The target was an archaeal 6-pyruvoyl tetrahydropterin synthase family protein.

Target sequence: MMRIEIDGEYSGIKFSASHFIPGHAKCGRLHGHSYTLHLVLYGEKAEDGMVMDFVDLKKALKKIVDEFDHRVLLPTRSKNVIIKKGPEVEVMVGGKRYVFPSDDVLLLNISQTSAEELSELILARLVKILDFPPNVRIVEVGLDEERGQTAWAKREVAD

Starting minibinder sequence: GEKELEFSMELYVLDEENPSGLLLAVYAVRVRINGGEWTEYEIYQVVDSEEEAKEVFEKIIKEFQ

Predicted complex (target, then binder):
Amino acid sequence: MMRIEIDGEYSGIKFSASHFIPGHAKCGRLHGHSYTLHLVLYGEKAEDGMVMDFVDLKKALKKIVDEFDHRVLLPTRSKNVIIKKGPEVEVMVGGKRYVFPSDDVLLLNISQTSAEELSELILARLVKILDFPPNVRIVEVGLDEERGQTAWAKREVAD
Amino acid sequence: GEKELEFSMELYVLDEENPSGLLLAVYAVRVRINGGEWTEYEIYQVVDSEEEAKEVFEKIIKEFQ
């Protein structure tokens, strides 16, 4: 079984985004990261001698990065957050209130904007975008909030 | 002057598999004043039951009356 990797740091697969983690002392305040996105595939070479085309993989990753880039990430499934989305996006969390222009916000169908949940979400999106061929067996997505700290999500995608 | 408020609201409860039993309620609201442009917005709130979602629905309606 072969392993191929796109290292987002060296490939420039990064996005800048803001968020908060309700209930945390420091991370509960609005703050941002320069996220780096990594991809690993395990599988066998297809008849063309590749596990999968790196160009196609990078295209899919860039599509996701562009969606997330320069956004405030908000979790629609958070028990701690009430979101009113209209011409503006108003957020109630604990005793705090935020209001953002609608275009600055990305609503995500997750419970927490942790690196763990974001990596799982991105993995699920990649599986839908790329429709991995049967020779690809395992897909892993890594997300860094800062250098040296990566949350990895893994999925078996074989027939 | 006098104000004429028109509104409508729909409640959607999204029943995804969730081990905690929590549900996502989405309240889709349309409102306008004096026949003006419609303002449309959605309220996303996690609730413990469909009963709670309906209670919140009724609270929001009262704010328009």
């Amino acid at each position: 079984m072969m392993r191929i990797e796109i290292d987002g740091e060296y490939s420039g697969i990064k996005f800048s985004a803001s968020h908060f983690i309700p209930g945390h002392a420091k991370c509960g305040r609005l703050h941002g990261h320069s996220y780096t996105l990594h991809l690993v595939l395990y599988g066998e070479k297809a008849e063309d001698g590749m596990v999968m085309d790196f160009v196609d993989l990078k295209k899919a990753l860039k599509k996701i990065v562009d969606e997330f880039d320069h956004r405030v990430l908000l979790p629609t499934r958070s028990k701690n957050v009430i979101i009113k989305k209209g011409p503006e996006v108003e957020v109630m969390v604990g005793g705090k209130r935020y209001v953002f222009p609608s275009d600055d916000v990305l609503l995500l169908n997750i419970s927490q904007t942790s690196a763990e949940e974001l990596s799982e979400l991105i993995l699920a999106r990649l599986v839908k975008i790329l429709d991995f061929p049967p020779n690809v067996r395992i897909v892993e997505v890594g997300l860094d909030e800062e250098r040296g700290q990566t949350a990895w999500a893994k999925r078996e995608v074989a027939d | 002057g006098e104000k004429e408020l028109e509104f409508s609201m729909e409640l959607y409860v999204l029943d995804e598999e969730n081990p905690s039993g929590l549900l996502l309620a989405v309240y889709a609201v349309r409102v306008r004043i004096n026949g003006g442009e419609w303002t449309e917005y959605e309220i996303y709130q996690v609730v413990d039951s469909e009963e709670e979602a309906k209670e919140v629905f009724e609270k929001i309606i009262k704010e328009f009356q």

All structures and binding outcomes here were predicted by computer rather than measured.

In round 1, adding L24A+I43T+Q45D to the starting design, the initial reference, was predicted to make binding far weaker. Binder L24, on strand 2, had rested against target R77, while I43 and Q45, on strand 3, had covered target K84 and I82. The variant could not be placed reliably. Shortening all three side chains probably removed useful packing, though no single mutation could be blamed.

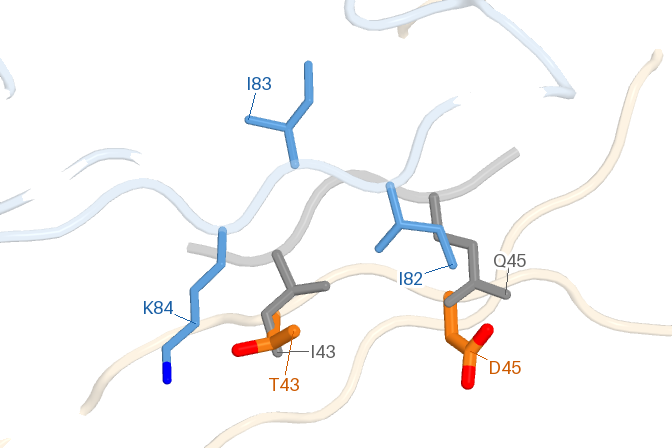
Q45D and I43T, laid onto the earlier pose, are shown near target I82, I83 and K84, with old side chains gray, new ones orange and target residues blue. Each close-up shows one of several predicted models, with close polar atoms joined by dashes; the text goes by what most predictions agree on, which may be fewer bonds.

In round 2, the L14D+L24M+V46P change seemed to hurt predicted binding. Binder D14 still grazed target R77, M24 lay against it, and P46 kept the valine's contacts with target R77, S78 and K79. The pose shifted, however, engaging binder loop residues E17 and N18 but separating Q45 from target I82. Proline lacks a backbone NH and may have distorted strand 3.

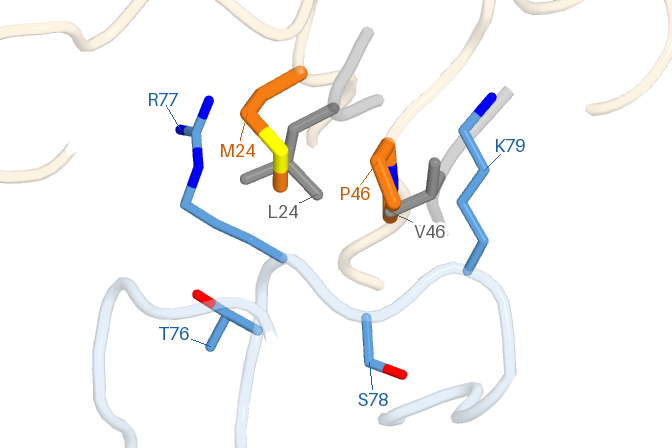
V46P and L24M are shown with target T76, R77, S78 and K79.

Modelled binding by the E16N variant in round 3 resembled that of the reference. The binder's loop glutamate had no steady partner, whereas the asparagine hydrogen-bonded to target R77, including its backbone. Exposed hydrogen bonds often do little more than replace bonds to water, which may have applied here. The mutation was not kept.

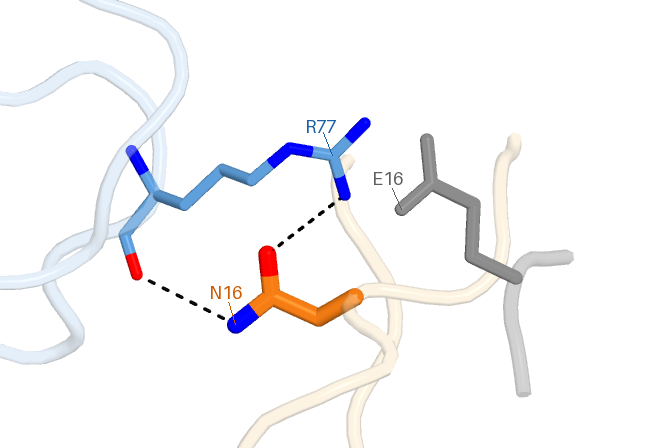
E16N is shown beside target R77, with the old binder laid onto the new pose.

Adding L24A+E40Q+Y41F+E42D in round 4 was expected to weaken binding. On binder strand 3, Q40 stayed peripheral, F41 lay against target K84 and G86, and D42 preserved the backbone hydrogen bond to target K85. The visible loss was at binder position 24, where alanine only brushed target T76 and R77, although its effect was not isolated.

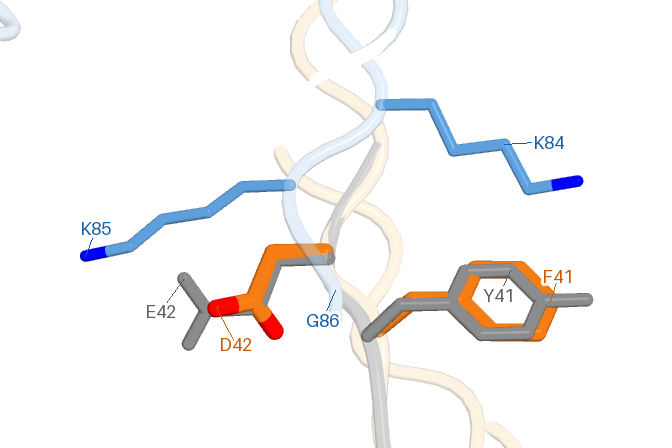
Y41F and E42D are shown with target K84, K85 and G86.

The E16H+L22V+Y41R+I43A change in round 5 seemed to hurt modelled binding badly. No dependable pose emerged. Binder loop residues E16 and L22 had made little contact, but Y41 and I43 had both leaned on target K84. Putting a positive charge beside that lysine while trimming its other partner to alanine was a plausible cause.

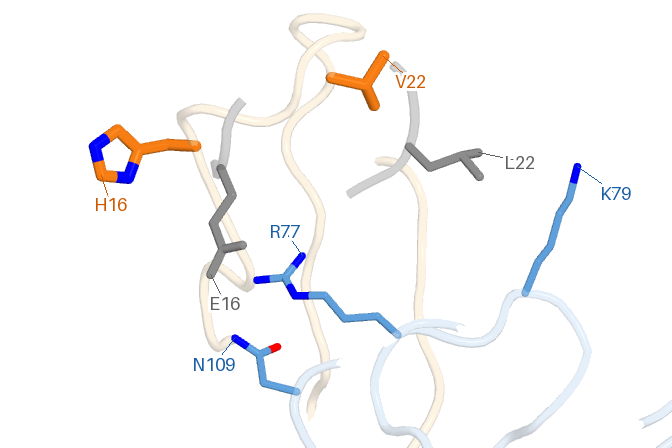
E16H and L22V, laid onto the earlier pose, are shown near target R77, K79 and N109.

In round 6, predicted binding by the L14R+L22V+Q45R+V46I variant fell far behind the reference. Binder L14 and L22 had skimmed target R77 and K79, Q45 had covered target I82, and V46 had fitted against the target's R77–K79 loop. Two new arginines near this basic surface may have been repelled, but there was no trustworthy pose to confirm it.

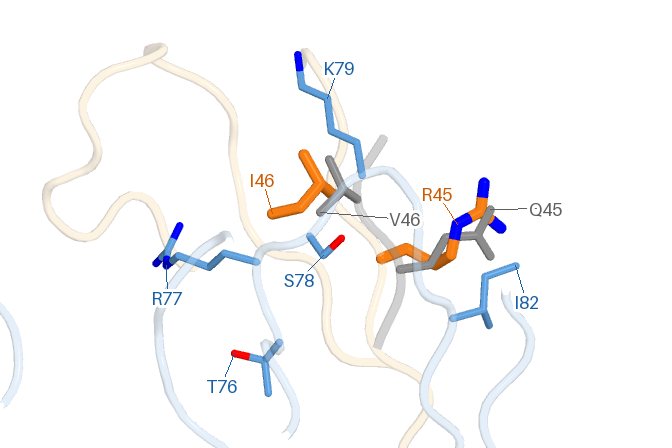
V46I and Q45R are shown with target T76, R77, S78, K79 and I82.

Introducing Y44T alone in round 7 was predicted to make binding far weaker. Binder Y44, on strand 3, had packed against target T76, I83 and L107 while its backbone paired with that of I83. With threonine, the binder found no convincing position. Threonine suits a strand and can make the same backbone bond, so the likely loss was the ring's coverage of this largely nonpolar patch.

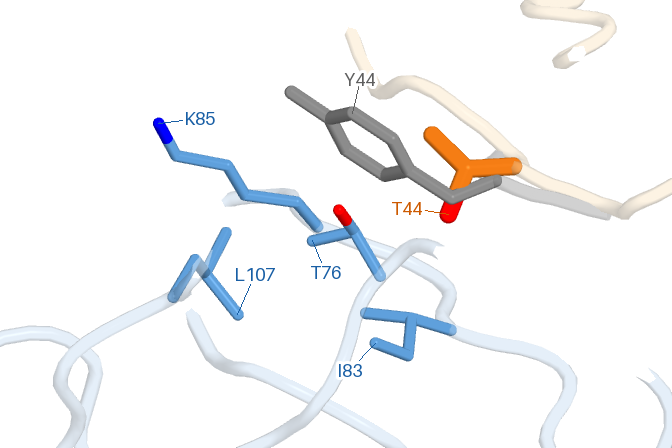
Y44T is shown with target T76, I83, K85 and L107.

In round 8, the E16H+L22F+E42D+Q45D change appeared very damaging to computed binding. The pose became uncertain. The two binder loop positions had been marginal, whereas E42 had paired with the backbone of target K85 and Q45 had contacted target I82. Aspartate is a poor strand former, so two of them may have undermined strand 3, with one also placing charge beside that isoleucine.

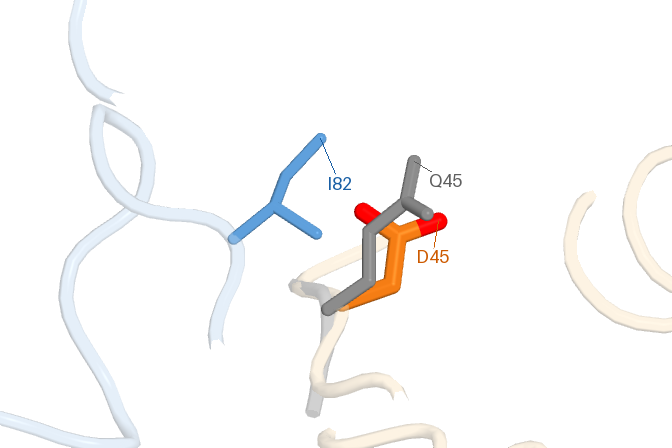
Q45D, laid onto the earlier pose, is shown beside target I82.

Predicted binding by the L14P variant in round 9 surpassed that of the reference. Like the leucine, this loop proline only grazed target R77. The gains lay elsewhere: binder Y41 extended onto target G86 and P87, and F64, on the binder's helix, met target K84. A stiffer loop may have adjusted how the binder sat. This variant became the reference.

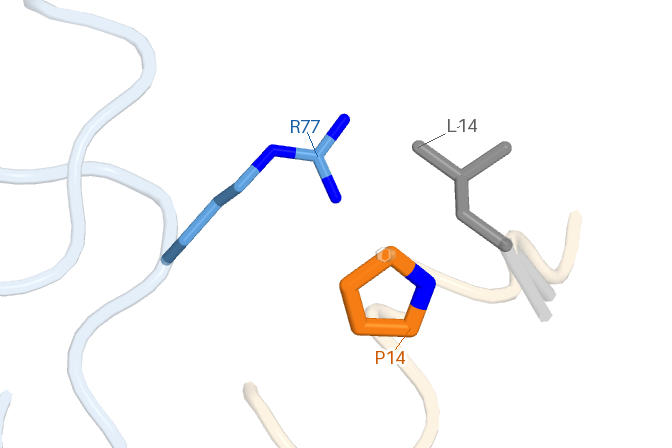
L14P is shown beside target R77, with the old binder laid onto the new pose.

Adding L24I+Y41F+F64N in round 10 was expected to weaken binding greatly. Binder I24 packed against target R77, which L24 only brushed in the new reference, and binder E17 and N18 reached it too. However, F41 held target K84 without G86 and P87, and N64 lost K84 altogether. Those losses, or a polar residue unsettling the helix, may have outweighed the gains.

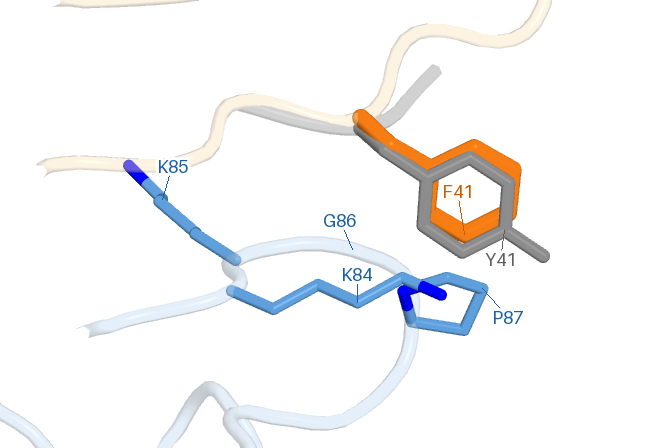
Y41F is shown with target K84, K85, G86 and P87.

The V13E+L22N+Y27F change in round 11 seemed to do nothing for predicted binding. Binder position 13, previously unengaged, gained a backbone hydrogen bond to target R77, while binder D15 bonded to target N109 and N18 met target R77 and I110. Binder N22 stayed marginal, and position 27, on strand 2, still had no steady partner. The added contacts did not explain the flat result, and the reference stood.

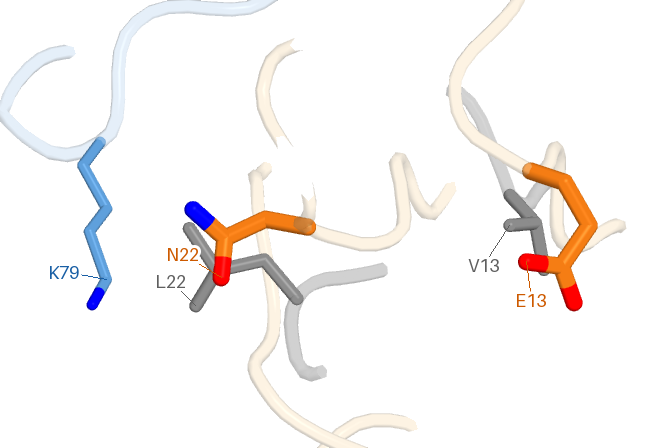
L22N and V13E are shown with target K79.

In round 12, modelled binding by the L24E+E42L+Q45L variant trailed the reference by a wide margin. Binder L24 had brushed target T76 and R77, E42 had paired with target K85, and Q45 had lain on target I82. With no reliable new pose, the cause was unclear, but moving an acid close to R77 evidently did not rescue this combination.

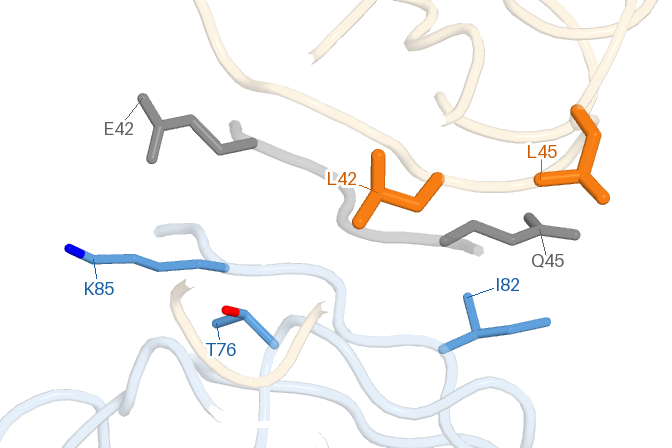
E42L and Q45L, laid onto the earlier pose, are shown near target T76, I82 and K85.

Putting L22H+Y41N+E42D into the binder in round 13 was predicted to make binding much weaker. Its placement was again uncertain. Binder L22 had hardly met target K79, and aspartate at 42 had preserved the backbone bond to target K85 in round 4. Suspicion therefore fell on Y41N, which removed the ring spanning target K84, G86 and P87, though it was not tested alone.

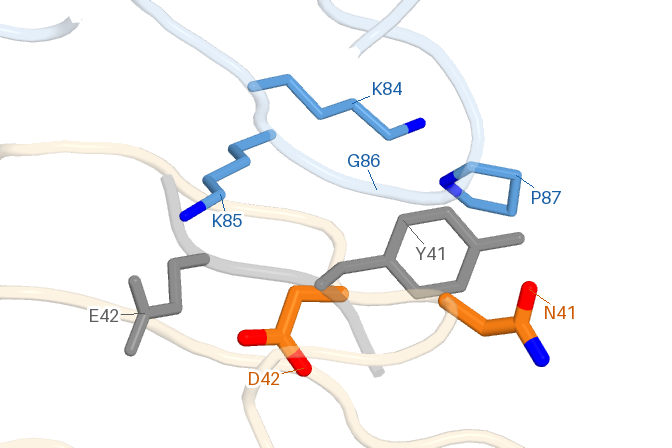
Y41N and E42D, laid onto the earlier pose, are shown near target K84, K85, G86 and P87.

In round 14, the L24Y+Y41I+F64D change seemed to hurt computed binding severely. Binder Y24 made fuller contact with target R77, but I41 retained only target K84, and D64 made no steady contact despite a charge complementary to that lysine. As in round 10, more packing at position 24 apparently could not offset the combined changes at 41 and 64.

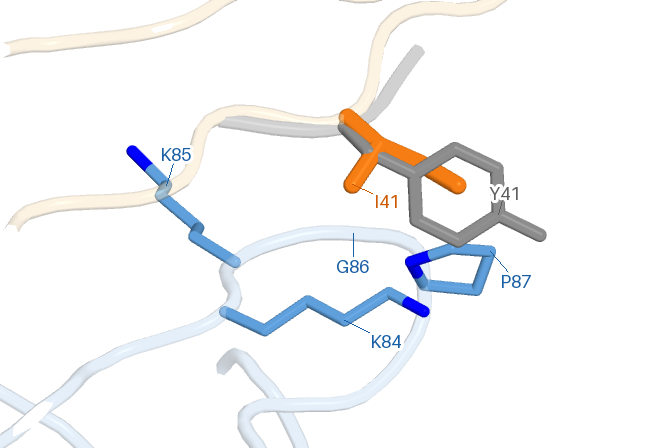
Y41I is shown with target K84, K85, G86 and P87.

Predicted binding by the P14W+I43M+Y44W+Q45W variant in round 15 lagged far behind the reference. Binder I43, Y44 and Q45 had fitted along target I82, I83 and K84, and no credible pose survived their replacement. Adjacent tryptophans may have been too bulky for the paired strands, and the variant also gave up the helpful loop proline.

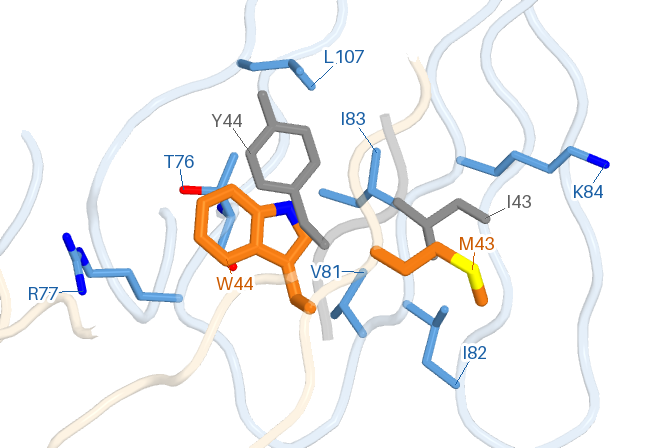
Y44W and I43M, laid onto the earlier pose, are shown with target residues including T76, I82, I83, K84 and L107.

Adding V13E+E16D+L22N in round 16 was predicted to tighten binding. Where binder L22 had only skimmed target K79, N22 packed against it and hydrogen-bonded with target R77, using its own backbone and the arginine's. The backbones of binder Y12 and E13 also bonded to R77. Binder D15 reached target N109, E17 met target L121, and D16 came to the edge of target A124 and R155, although F64 left target K84. All three mutations were carried forward. The contrast with round 11 could reflect either adding E16D or retaining Y27.

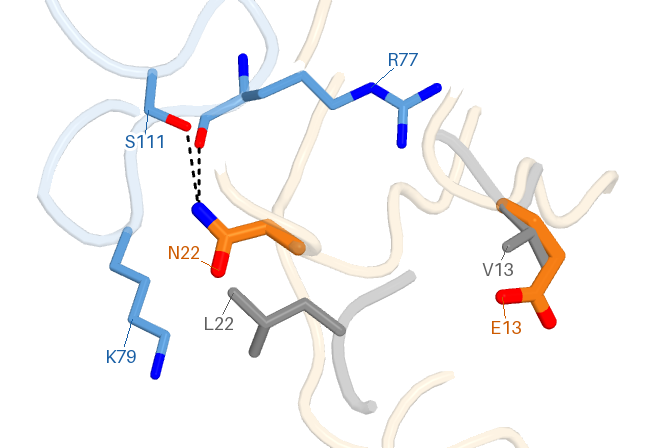
L22N and V13E are shown with target R77, K79 and S111, with the old binder laid onto the new pose.

In round 17, the E4T+Y12L+P19K+S49N change seemed to help predicted binding, and the variant became the reference. The contacts offered little explanation. Binder positions 4 and 49 had no steady partners before or after, and L12, on strand 1, kept the tyrosine's backbone bond to target R77. Binder K19 replaced an unengaged loop proline and sat near target R155, normally an unfavorable pairing of like charges.

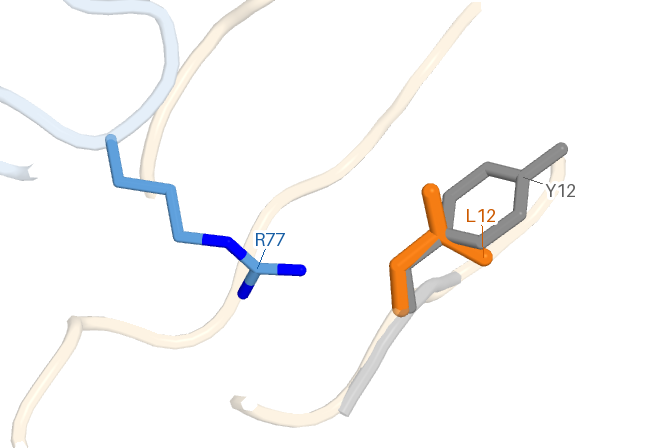
Y12L is shown beside target R77.

Modelled binding by the L12Y variant in round 18 trailed that of the reference. The backbone bond to target R77 persisted, and binder D15 even gained a salt bridge to that arginine. This reversal isolated a preference for leucine that the contacts did not explain, perhaps because it concerned how strand 1 supported the following loop. Leucine was retained.

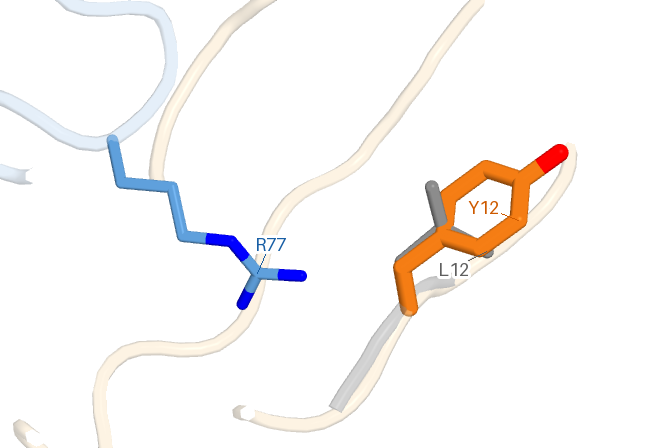
L12Y is shown beside target R77.

Adding G21S+N22D+L23N to the binder's loop in round 19 was expected to make binding far weaker. Binder D22 lost the asparagine's hydrogen bonds with target R77 and only grazed K79, while S21 lost the glycine's faint contact with target S111. Binder L12 also let go of target R77, D16 of target R155, and E17 of target L121. New contacts from binder N23, E17 and S20 to target R77, K128 and S111, respectively, did not compensate. The loop had probably rearranged, as losing a glycine or a hydrogen-bonding amide can alter a turn.

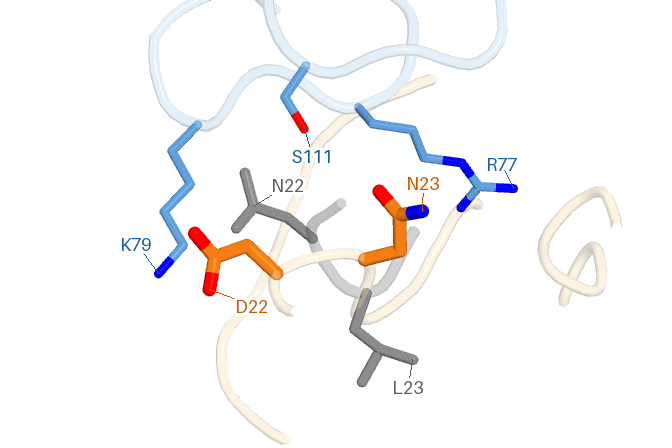
N22D and L23N are shown with target R77, K79 and S111.

The best design came from round 17 and carried E4T+Y12L+V13E+L14P+E16D+P19K+L22N+S49N. It was predicted to bind far better than the start, with a confidently modelled interface.

Final sequence: GEKTLEFSMELLEPDDENKSGNLLAVYAVRVRINGGEWTEYEIYQVVDNEEEAKEVFEKIIKEFQ

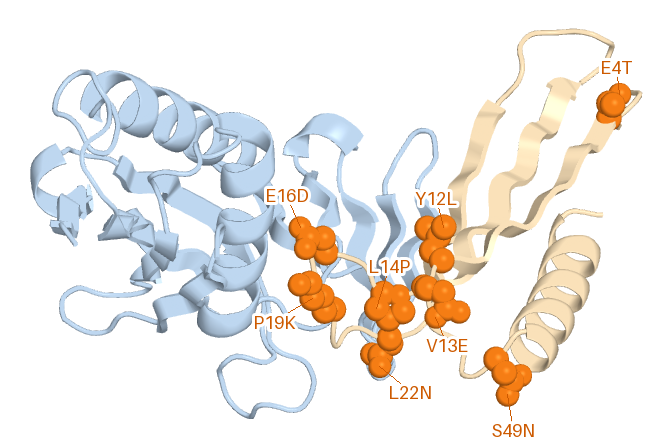
The final complex is shown with the target pale blue, the binder pale orange and side chains that differ from the start as orange spheres.

The predictions favored a binder that paired strand 3 with the target's strand, through backbone bonds from E42 to target K85 and from Y44 to target I83. The clearest side-chain preference was for tyrosine over threonine at binder position 44, covering target T76, I83 and L107. Combined mutations suggested, less directly, keeping Y41 across target K84, G86 and P87, a nonpolar I43 against K84, an uncharged Q45 over I82, and aliphatic L24 and V46 against the loop around target R77.

They also favored a binder loop shaped to hold target R77 through the backbones of positions 12, 13 and 22. Leucine at 12 and proline at 14 each had support from a single mutation, and asparagine at 22 only in combination. Polar binder side chains extended this site, with D15 and N18 hydrogen-bonding to target N109 and S111, and D16 and E17 forming salt bridges with target R155 and R125.

The predictions disfavored variants that shortened strand 3 side chains or brought proline, aspartate, arginine or tryptophan into that strand, as well as the joint replacement of binder positions 21 to 23. Extra contacts alone were a poor guide: every predicted gain left the strand 3 sequence intact and included a change in the loop facing target R77.